Client: This site on guanylate kinase from Clostridia combines helices and a strand, with nonpolar side chains lying among charged ones. How can a nanobody cover such a surface while compensating the polar groups it takes out of water?

The target is: MKGEKYLFVVSGPSGTGKDTVVASLLKKHPEIQHTVSATTRTPREGEKDGINYHFMTVADFEDHLAHDQIVEHTKYCENYYGTLRSEIEGRMALGIPVILVIEVEGAGNIKKMYPGATTIFVLPPDMEELERRLRNRGTENEETIQRRLKRAETEIANSVNYDEHVVNVEVDSCAESIYSIIQFKLKHGAAE

The starting nanobody is: DVQLVESGGGLVQAGGSLRLSCAASGFTSSSYYDVWGRQAPGKGREWVSGINGNSGSTAYASSVKGRFTISRDNAKNTLYLQMNNLKPEDTALYYCARLWLEDDDATLYWGQGTQVTVSS

Folding the sequences together gives this model.
Amino acid sequence: MKGEKYLFVVSGPSGTGKDTVVASLLKKHPEIQHTVSATTRTPREGEKDGINYHFMTVADFEDHLAHDQIVEHTKYCENYYGTLRSEIEGRMALGIPVILVIEVEGAGNIKKMYPGATTIFVLPPDMEELERRLRNRGTENEETIQRRLKRAETEIANSVNYDEHVVNVEVDSCAESIYSIIQFKLKHGAAE
Amino acid sequence: DVQLVESGGGLVQAGGSLRLSCAASGFTSSSYYDVWGRQAPGKGREWVSGINGNSGSTAYASSVKGRFTISRDNAKNTLYLQMNNLKPEDTALYYCARLWLEDDDATLYWGQGTQVTVSS
Repeated sequence: MKGEKYLFVVSGPSGTGKDTVVASLLKKHPEIQHTVSATTRTPREGEKDGINYHFMTVADFEDHLAHDQIVEHTKYCENYYGTLRSEIEGRMALGIPVILVIEVEGAGNIKKMYPGATTIFVLPPDMEELERRLRNRGTENEETIQRRLKRAETEIANSVNYDEHVVNVEVDSCAESIYSIIQFKLKHGAAE
Repeated sequence: DVQLVESGGGLVQAGGSLRLSCAASGFTSSSYYDVWGRQAPGKGREWVSGINGNSGSTAYASSVKGRFTISRDNAKNTLYLQMNNLKPEDTALYYCARLWLEDDDATLYWGQGTQVTVSS
């Protein structure tokens, strides 16, 4: 599909800080946009439709899903959350670089949908550092931490099919590494 | 200069076994993750198995779990894949890869591959 070079999918294990890195990237480089999620939960005070979320009814969400307008979704606490196809394809059509931050399974599905998209995997510096980051949250017992570490190792092993890898040693530096990847792909992807 | 070289492929009858090797050279001490992948004719690349080069922790694709075993010999800097109970659908070009982490950078290196053909 034309414009797929503008789509960037950022994924990685839980605890690697991928959301924080992308937040830093978007703050420094506002020409890059992320998708606005759709949700069926009611807006909270101060939230605005089309800005925080695309707010819709359950019926509306299910209609979008049935007509292939949701590229990925999940259900949490009785509410749907998902990514609209229009959020991705609209920006691709306008030549606006768009980032989707997603779990590793969803990233694979997006790459199948948009083979020209660039997948970027965010790594911890090493497994010891990932363990420290998970323990610093202070919310999980030893068994849960060990399950997350094992899952992270499996996800890292399966990441070899990603187009690019970055290491989150320091958030701002990692964000600039992703920015350099985006600039390279936009410049050289046009030649293909 | 870094290098990954696969060997041990060949023709084998269904139900048979092969052991693949991947010799790594030119890499300095650092964090890495070693992987076996494969590509069957006309298909995309498929991840097969991985091993953390430091901890030795392993992971396997569901299609090979229980039949294949990944291991490393650190003294020889060599990655292995023991493949047992081979099936015709295991026919592929098998390649190793190393995800090599240096400070704040990650680089993915690939070998050239070794052919495995499983006859029925």

Consultant: We can compare each candidate with the parent sequence, meaning the best design so far. All structures and binding effects here come from prediction, not laboratory measurement. Numbering is sequential along each chain, not an antibody scheme.

Client: What does D104T/D105M do in CDR3?

Consultant: It is predicted to strengthen binding greatly and becomes the parent sequence. D104 rests against target V169, whereas T104 pairs its backbone with target V167 and hydrogen-bonds to S177. D105 hardly reaches the target, but M105 lies against its V166 and I181. Binder A106 also gains a backbone bond to target H165. Shedding charge probably lets the loop settle along the strand, though neither substitution is isolated.

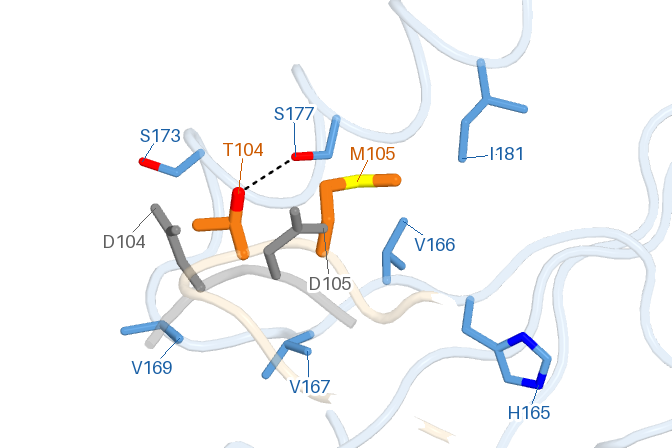
D104T/D105M near target V166, V167, S177 and I181, with old side chains gray, new ones orange and target residues blue. Each close-up shows one of several predicted models, with close polar atoms joined by dashes; the text goes by what most predictions agree on, which may be fewer bonds.

Client: And T104Y/M105H?

Consultant: Predicted affinity decreases sharply. Y104 sits against target V169, H105 only grazes target V167, and the backbone pairing disappears. These rings may fit poorly beside the strand.

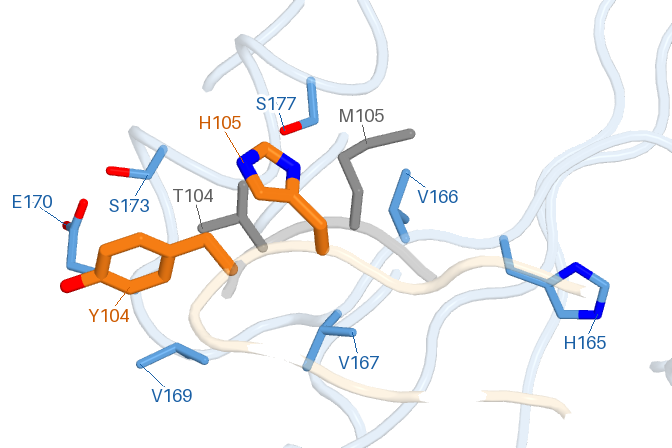
T104Y/M105H near target V166, V167, V169 and S177.

Client: What about T104D/M105V?

Consultant: This candidate is predicted to bind worse. D104 gives up the bonds to target V167 and S177, while V105 loses methionine's contact with target V166 and I181. A nonpolar residue at 105 is apparently not enough.

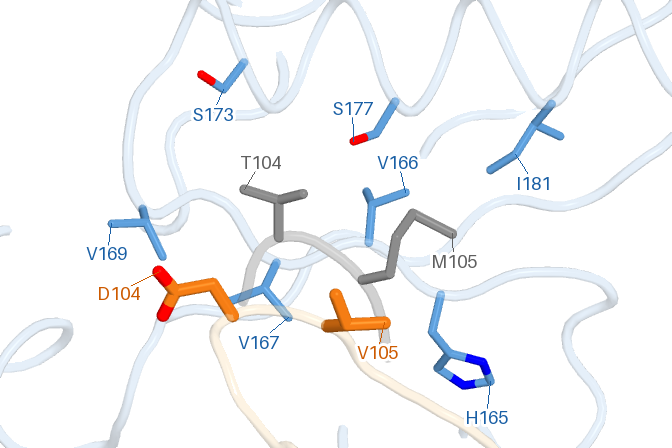
T104D/M105V near target V166, V167, S177 and I181.

Client: How does N54K/D103G fare?

Consultant: Predicted affinity increases, and both are carried forward. In CDR2, N54 has no steady partner, but K54 forms salt bridges with target D126 and E128. G103 sheds only marginal contacts, and binder Y32 gains contact with target L123 and P124. Charge complementarity is a plausible cause, though glycine may contribute.

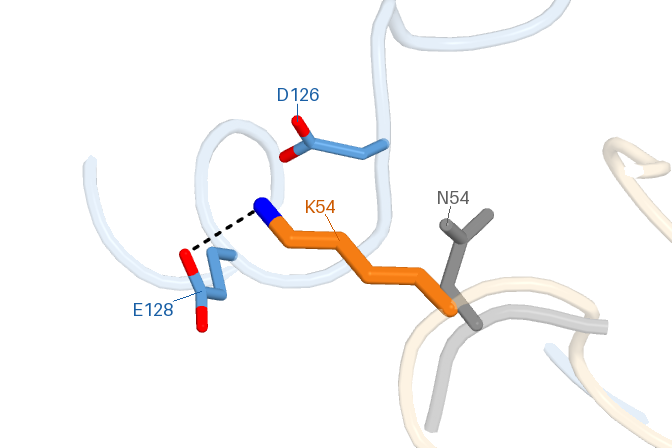
N54K near target D126 and E128.

Client: What happens with Y33I/T104M?

Consultant: It is predicted to be very harmful. In the parent sequence, CDR1's Y33 hydrogen-bonds to target E153 and covers I156 and A157, while T104 holds the target strand. The candidate cannot be placed reliably, so its contacts are unknown.

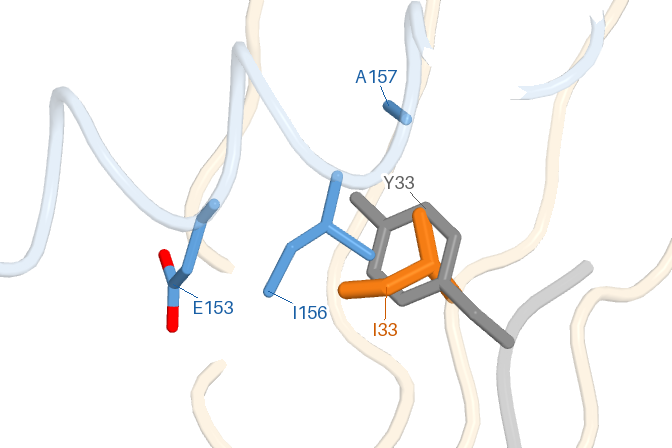
Y33I with target E153, I156 and A157.

Client: And S57E/M105N?

Consultant: The pair is predicted to weaken binding. In CDR2, E57 trades a hydrogen bond to target E153 for a salt bridge with K150, but N105 loses methionine's contacts with target V166, S177 and I181. That loss may outweigh the new charge pair.

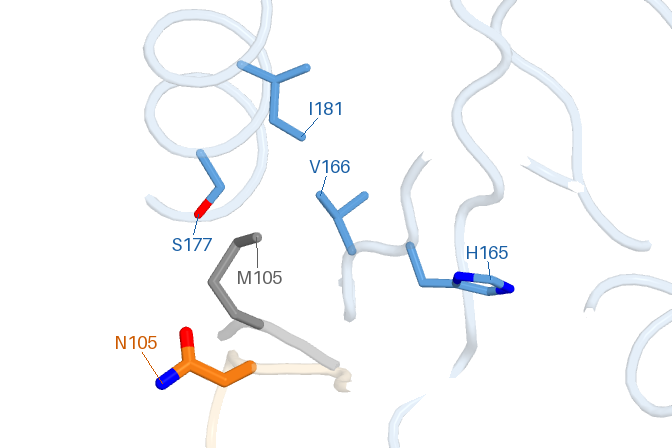
M105N near target V166, S177 and I181.

Client: What does L101I do?

Consultant: It is predicted to be harmless, with no clear gain, so leucine stays. Isoleucine turns a glancing CDR3 contact with target V167 into a fuller one, apparently to little effect.

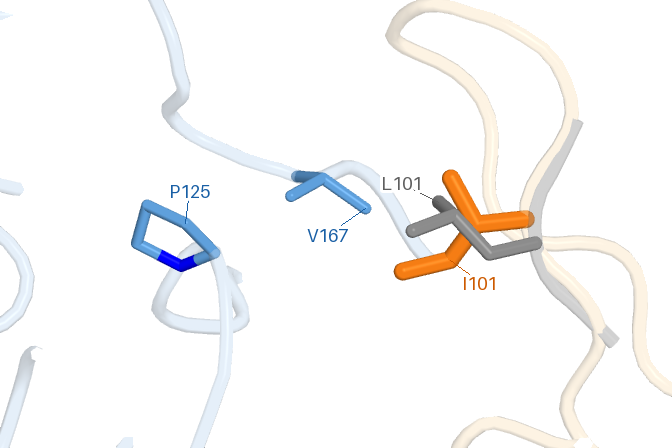
L101I near target P125 and V167.

Client: How about V35Y/T104S?

Consultant: Predicted affinity decreases. In CDR1, Y35 keeps valine's contacts with target A157 and V160 and adds a bond to the I156 backbone. S104 retains the backbone pairing but loses target S177, and binder M105 leaves target V166. The larger ring might displace its neighbours, but either substitution could be responsible.

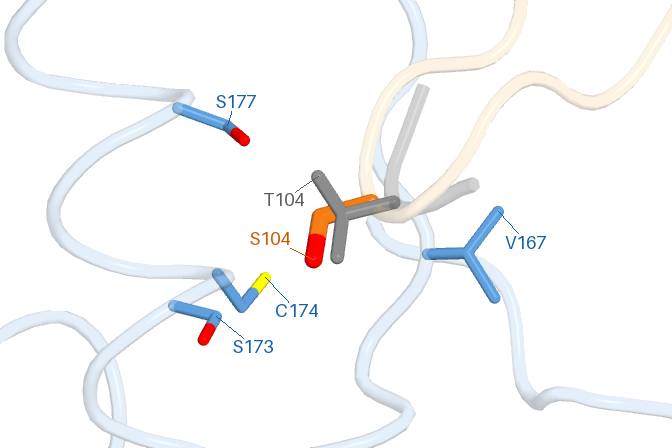
T104S near target V167, S173, C174 and S177.

Client: And V35E/T58S?

Consultant: This is predicted to bind far worse, and no dependable arrangement emerges. V35 normally meets target A157 and V160, while T58 only brushes target E153. Burying a carboxylate against that nonpolar patch seems the likelier problem.

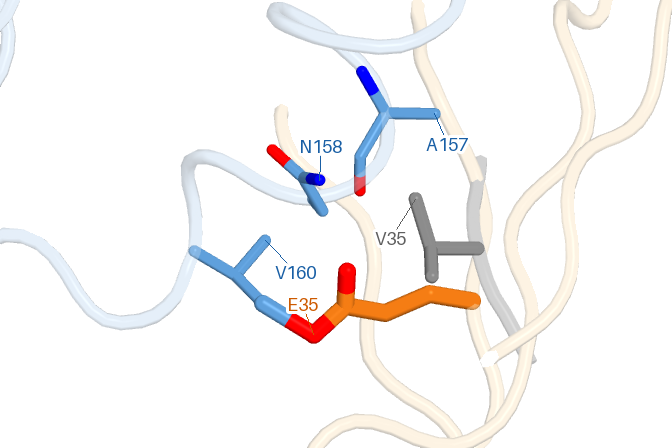
V35E with target A157, N158 and V160.

Client: What follows from Y33N/L108N?

Consultant: Predicted affinity falls steeply. Y33's contacts around target I156 vanish, as do those of CDR3's L108 with target V160 and H165. The nanobody sits differently, with N33 at target E89 and N108 at target M92 and A93. The larger, more hydrophobic side chains probably help hold it at the original site.

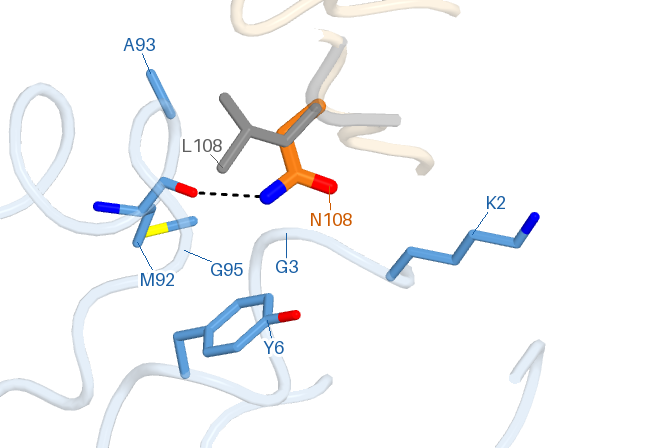
L108N near target M92 and A93, with the old binder laid onto the new pose.

Client: What about Y33W/T104S?

Consultant: Predicted affinity is about unchanged, and the parent sequence stays. W33 covers target E153, I156 and A157 without tyrosine's hydrogen bond, while S104 only skims target V167 and S177. Either the lost bonds are dispensable or tryptophan compensates.

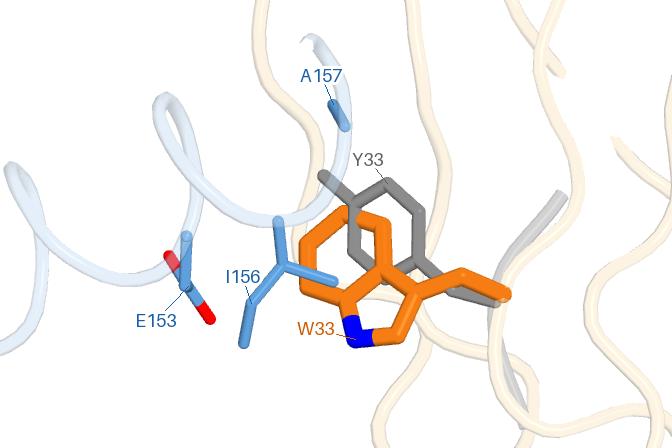
Y33W near target E153, I156 and A157.

Client: And T58D/L101V?

Consultant: Together they are predicted to weaken binding severely. Both old residues make only faint contact, whereas D58 bonds through its backbone to target K150 and V101 meets target V167. These contacts do not explain the result, although repulsion between D58 and target E153 is conceivable.

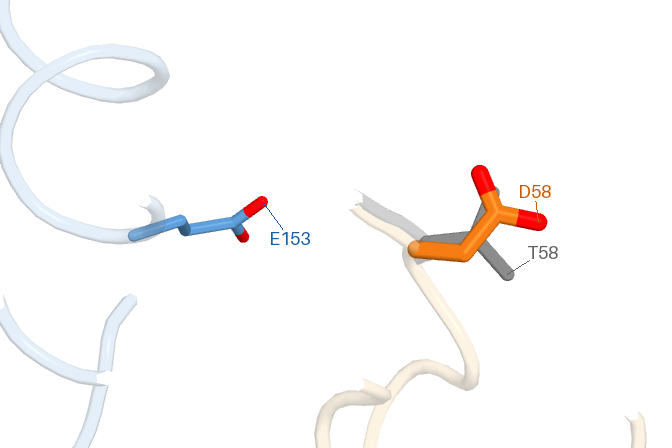
T58D near target E153.

Client: How does S55K/A106G compare?

Consultant: It is predicted to be helpful, and both join the parent sequence. S55 has no stable partner, while K55 reaches target E128. A106 leans on target H165, whereas G106 meets it through a backbone hydrogen bond. Positive charge near an acid and more room beside the strand could each matter.

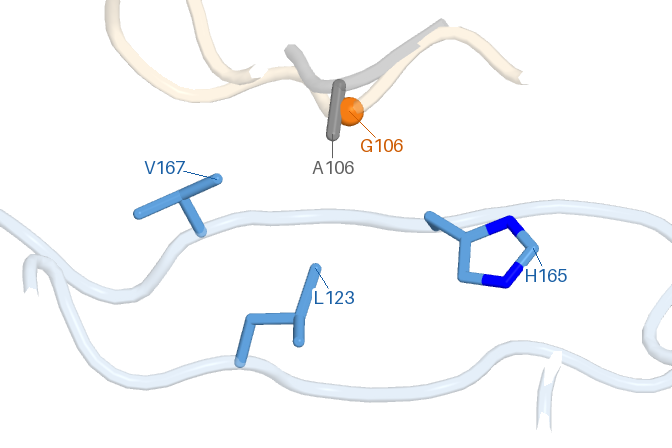
A106G near target L123, H165 and V167.

Client: What does N52L change?

Consultant: Predicted binding stays much the same, so asparagine remains. This CDR2 position swaps a hydrogen bond to target E153 for packing against E153 and I156, seemingly an even trade.

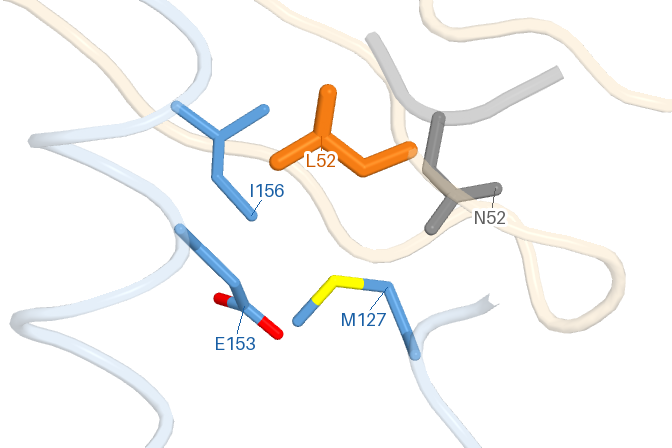
N52L near target M127, E153 and I156.

Client: And W100V?

Consultant: It is predicted to bind better and is kept. Neither residue has a steady target contact, so the effect is presumably indirect. Binder L101 gains contact with target L123, and T104 with target C174, suggesting that CDR3 seats more closely.

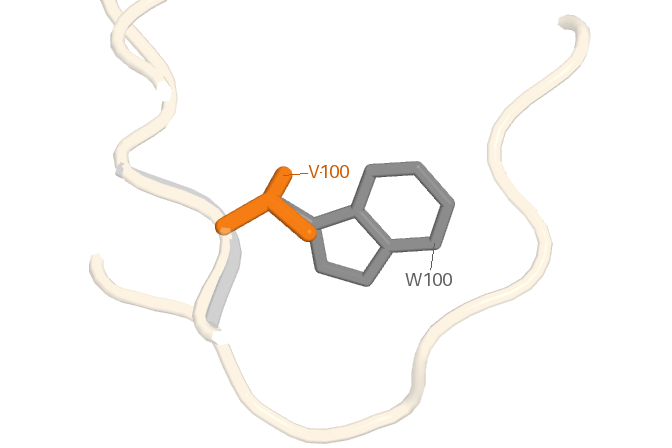
W100V, with no target residue close enough to draw.

Client: What about Y33M/S57Y?

Consultant: The combination is predicted to be harmful. M33 still meets target I156 and adds A157. Y57 loses serine's hydrogen bond to target E153, but spreads over target M127, E128 and L149 and bonds to E131. Broader contact may not repay the loss of that serine bond or the ring at 33.

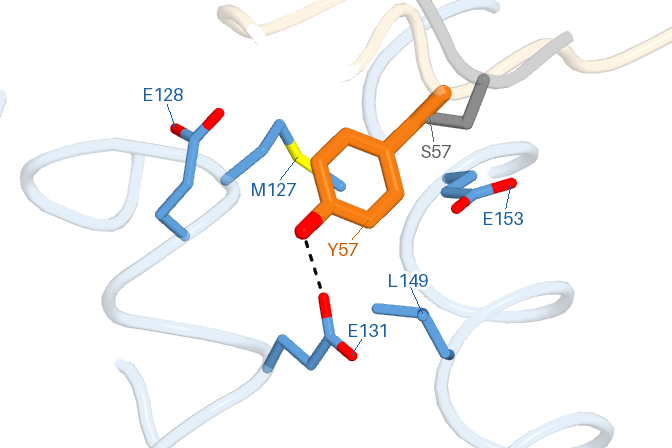
S57Y near target M127, E128, E131, L149 and E153.

Client: How does G106T fare?

Consultant: Predicted affinity decreases greatly. Threonine still touches and hydrogen-bonds to target H165, but glycine's backbone-to-backbone pairing is gone, and binder T104 loses target S173 and C174. A branched side chain probably props the loop away from the strand.

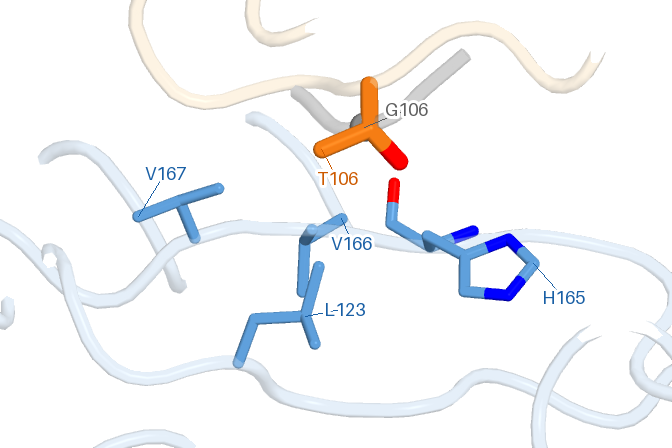
G106T near target H165, V166 and V167.

Client: And S31D/S57L?

Consultant: This candidate is predicted to bind much worse. In CDR1, D31 loses serine's slight contact with target P125. L57 touches target E153 but cannot replace serine's hydrogen bond. Covering that carboxylate without a partner may be costly, as may adding an acid near an acidic surface.

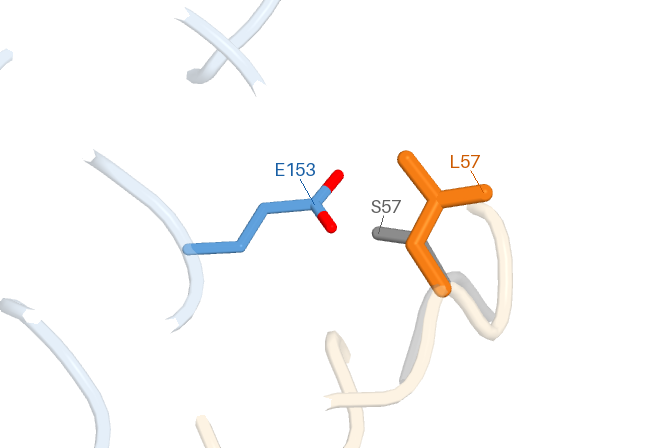
S57L near target E153.

Client: Which design is best overall?

Consultant: The one carrying N54K/S55K/W100V/D103G/D104T/D105M/A106G. It is predicted to bind far better than the start, with a confidently modelled interface.

Its sequence is: DVQLVESGGGLVQAGGSLRLSCAASGFTSSSYYDVWGRQAPGKGREWVSGINGKKGSTAYASSVKGRFTISRDNAKNTLYLQMNNLKPEDTALYYCARLVLEGTMGTLYWGQGTQVTVSS

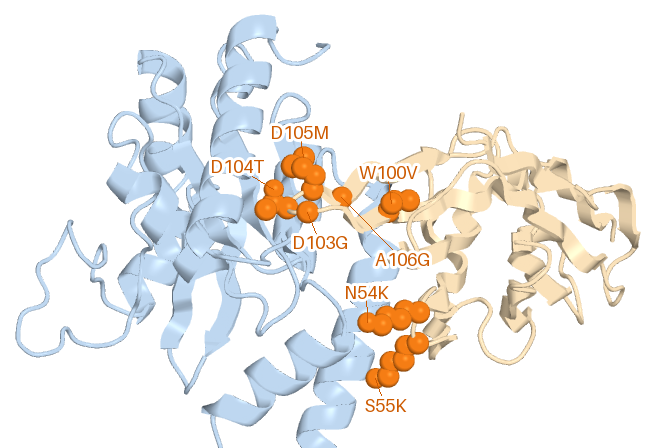
The whole final complex, with the target pale blue, the binder pale orange and side chains that differ from the start as orange spheres.

Client: So what does this target want from a binder?

Consultant: The predictions favor a CDR3 whose backbone pairs with target H165 and V167, with glycine at binder 106 and threonine at 104 reaching target S177. They also favor hydrophobic cover: binder L99 and L101 against target L123, binder V35, L108 and W110 around target V160, framework W47 over target A157, and an aromatic at 33 over target I156. A small hydrogen-bond donor at binder 57 suits target E153.

Lysines at binder 54 and 55, glycine at 103 and methionine at 105 accompany predicted gains, though none is isolated or among the final model's steady contacts. Valine is preferred to tryptophan at 100. The predictions argue against threonine at 106 and, less certainly because the substitutions come in pairs, against acids at 35 or 58, bulky residues at 57 or 104, and small polar replacements at 33, 105 or 108.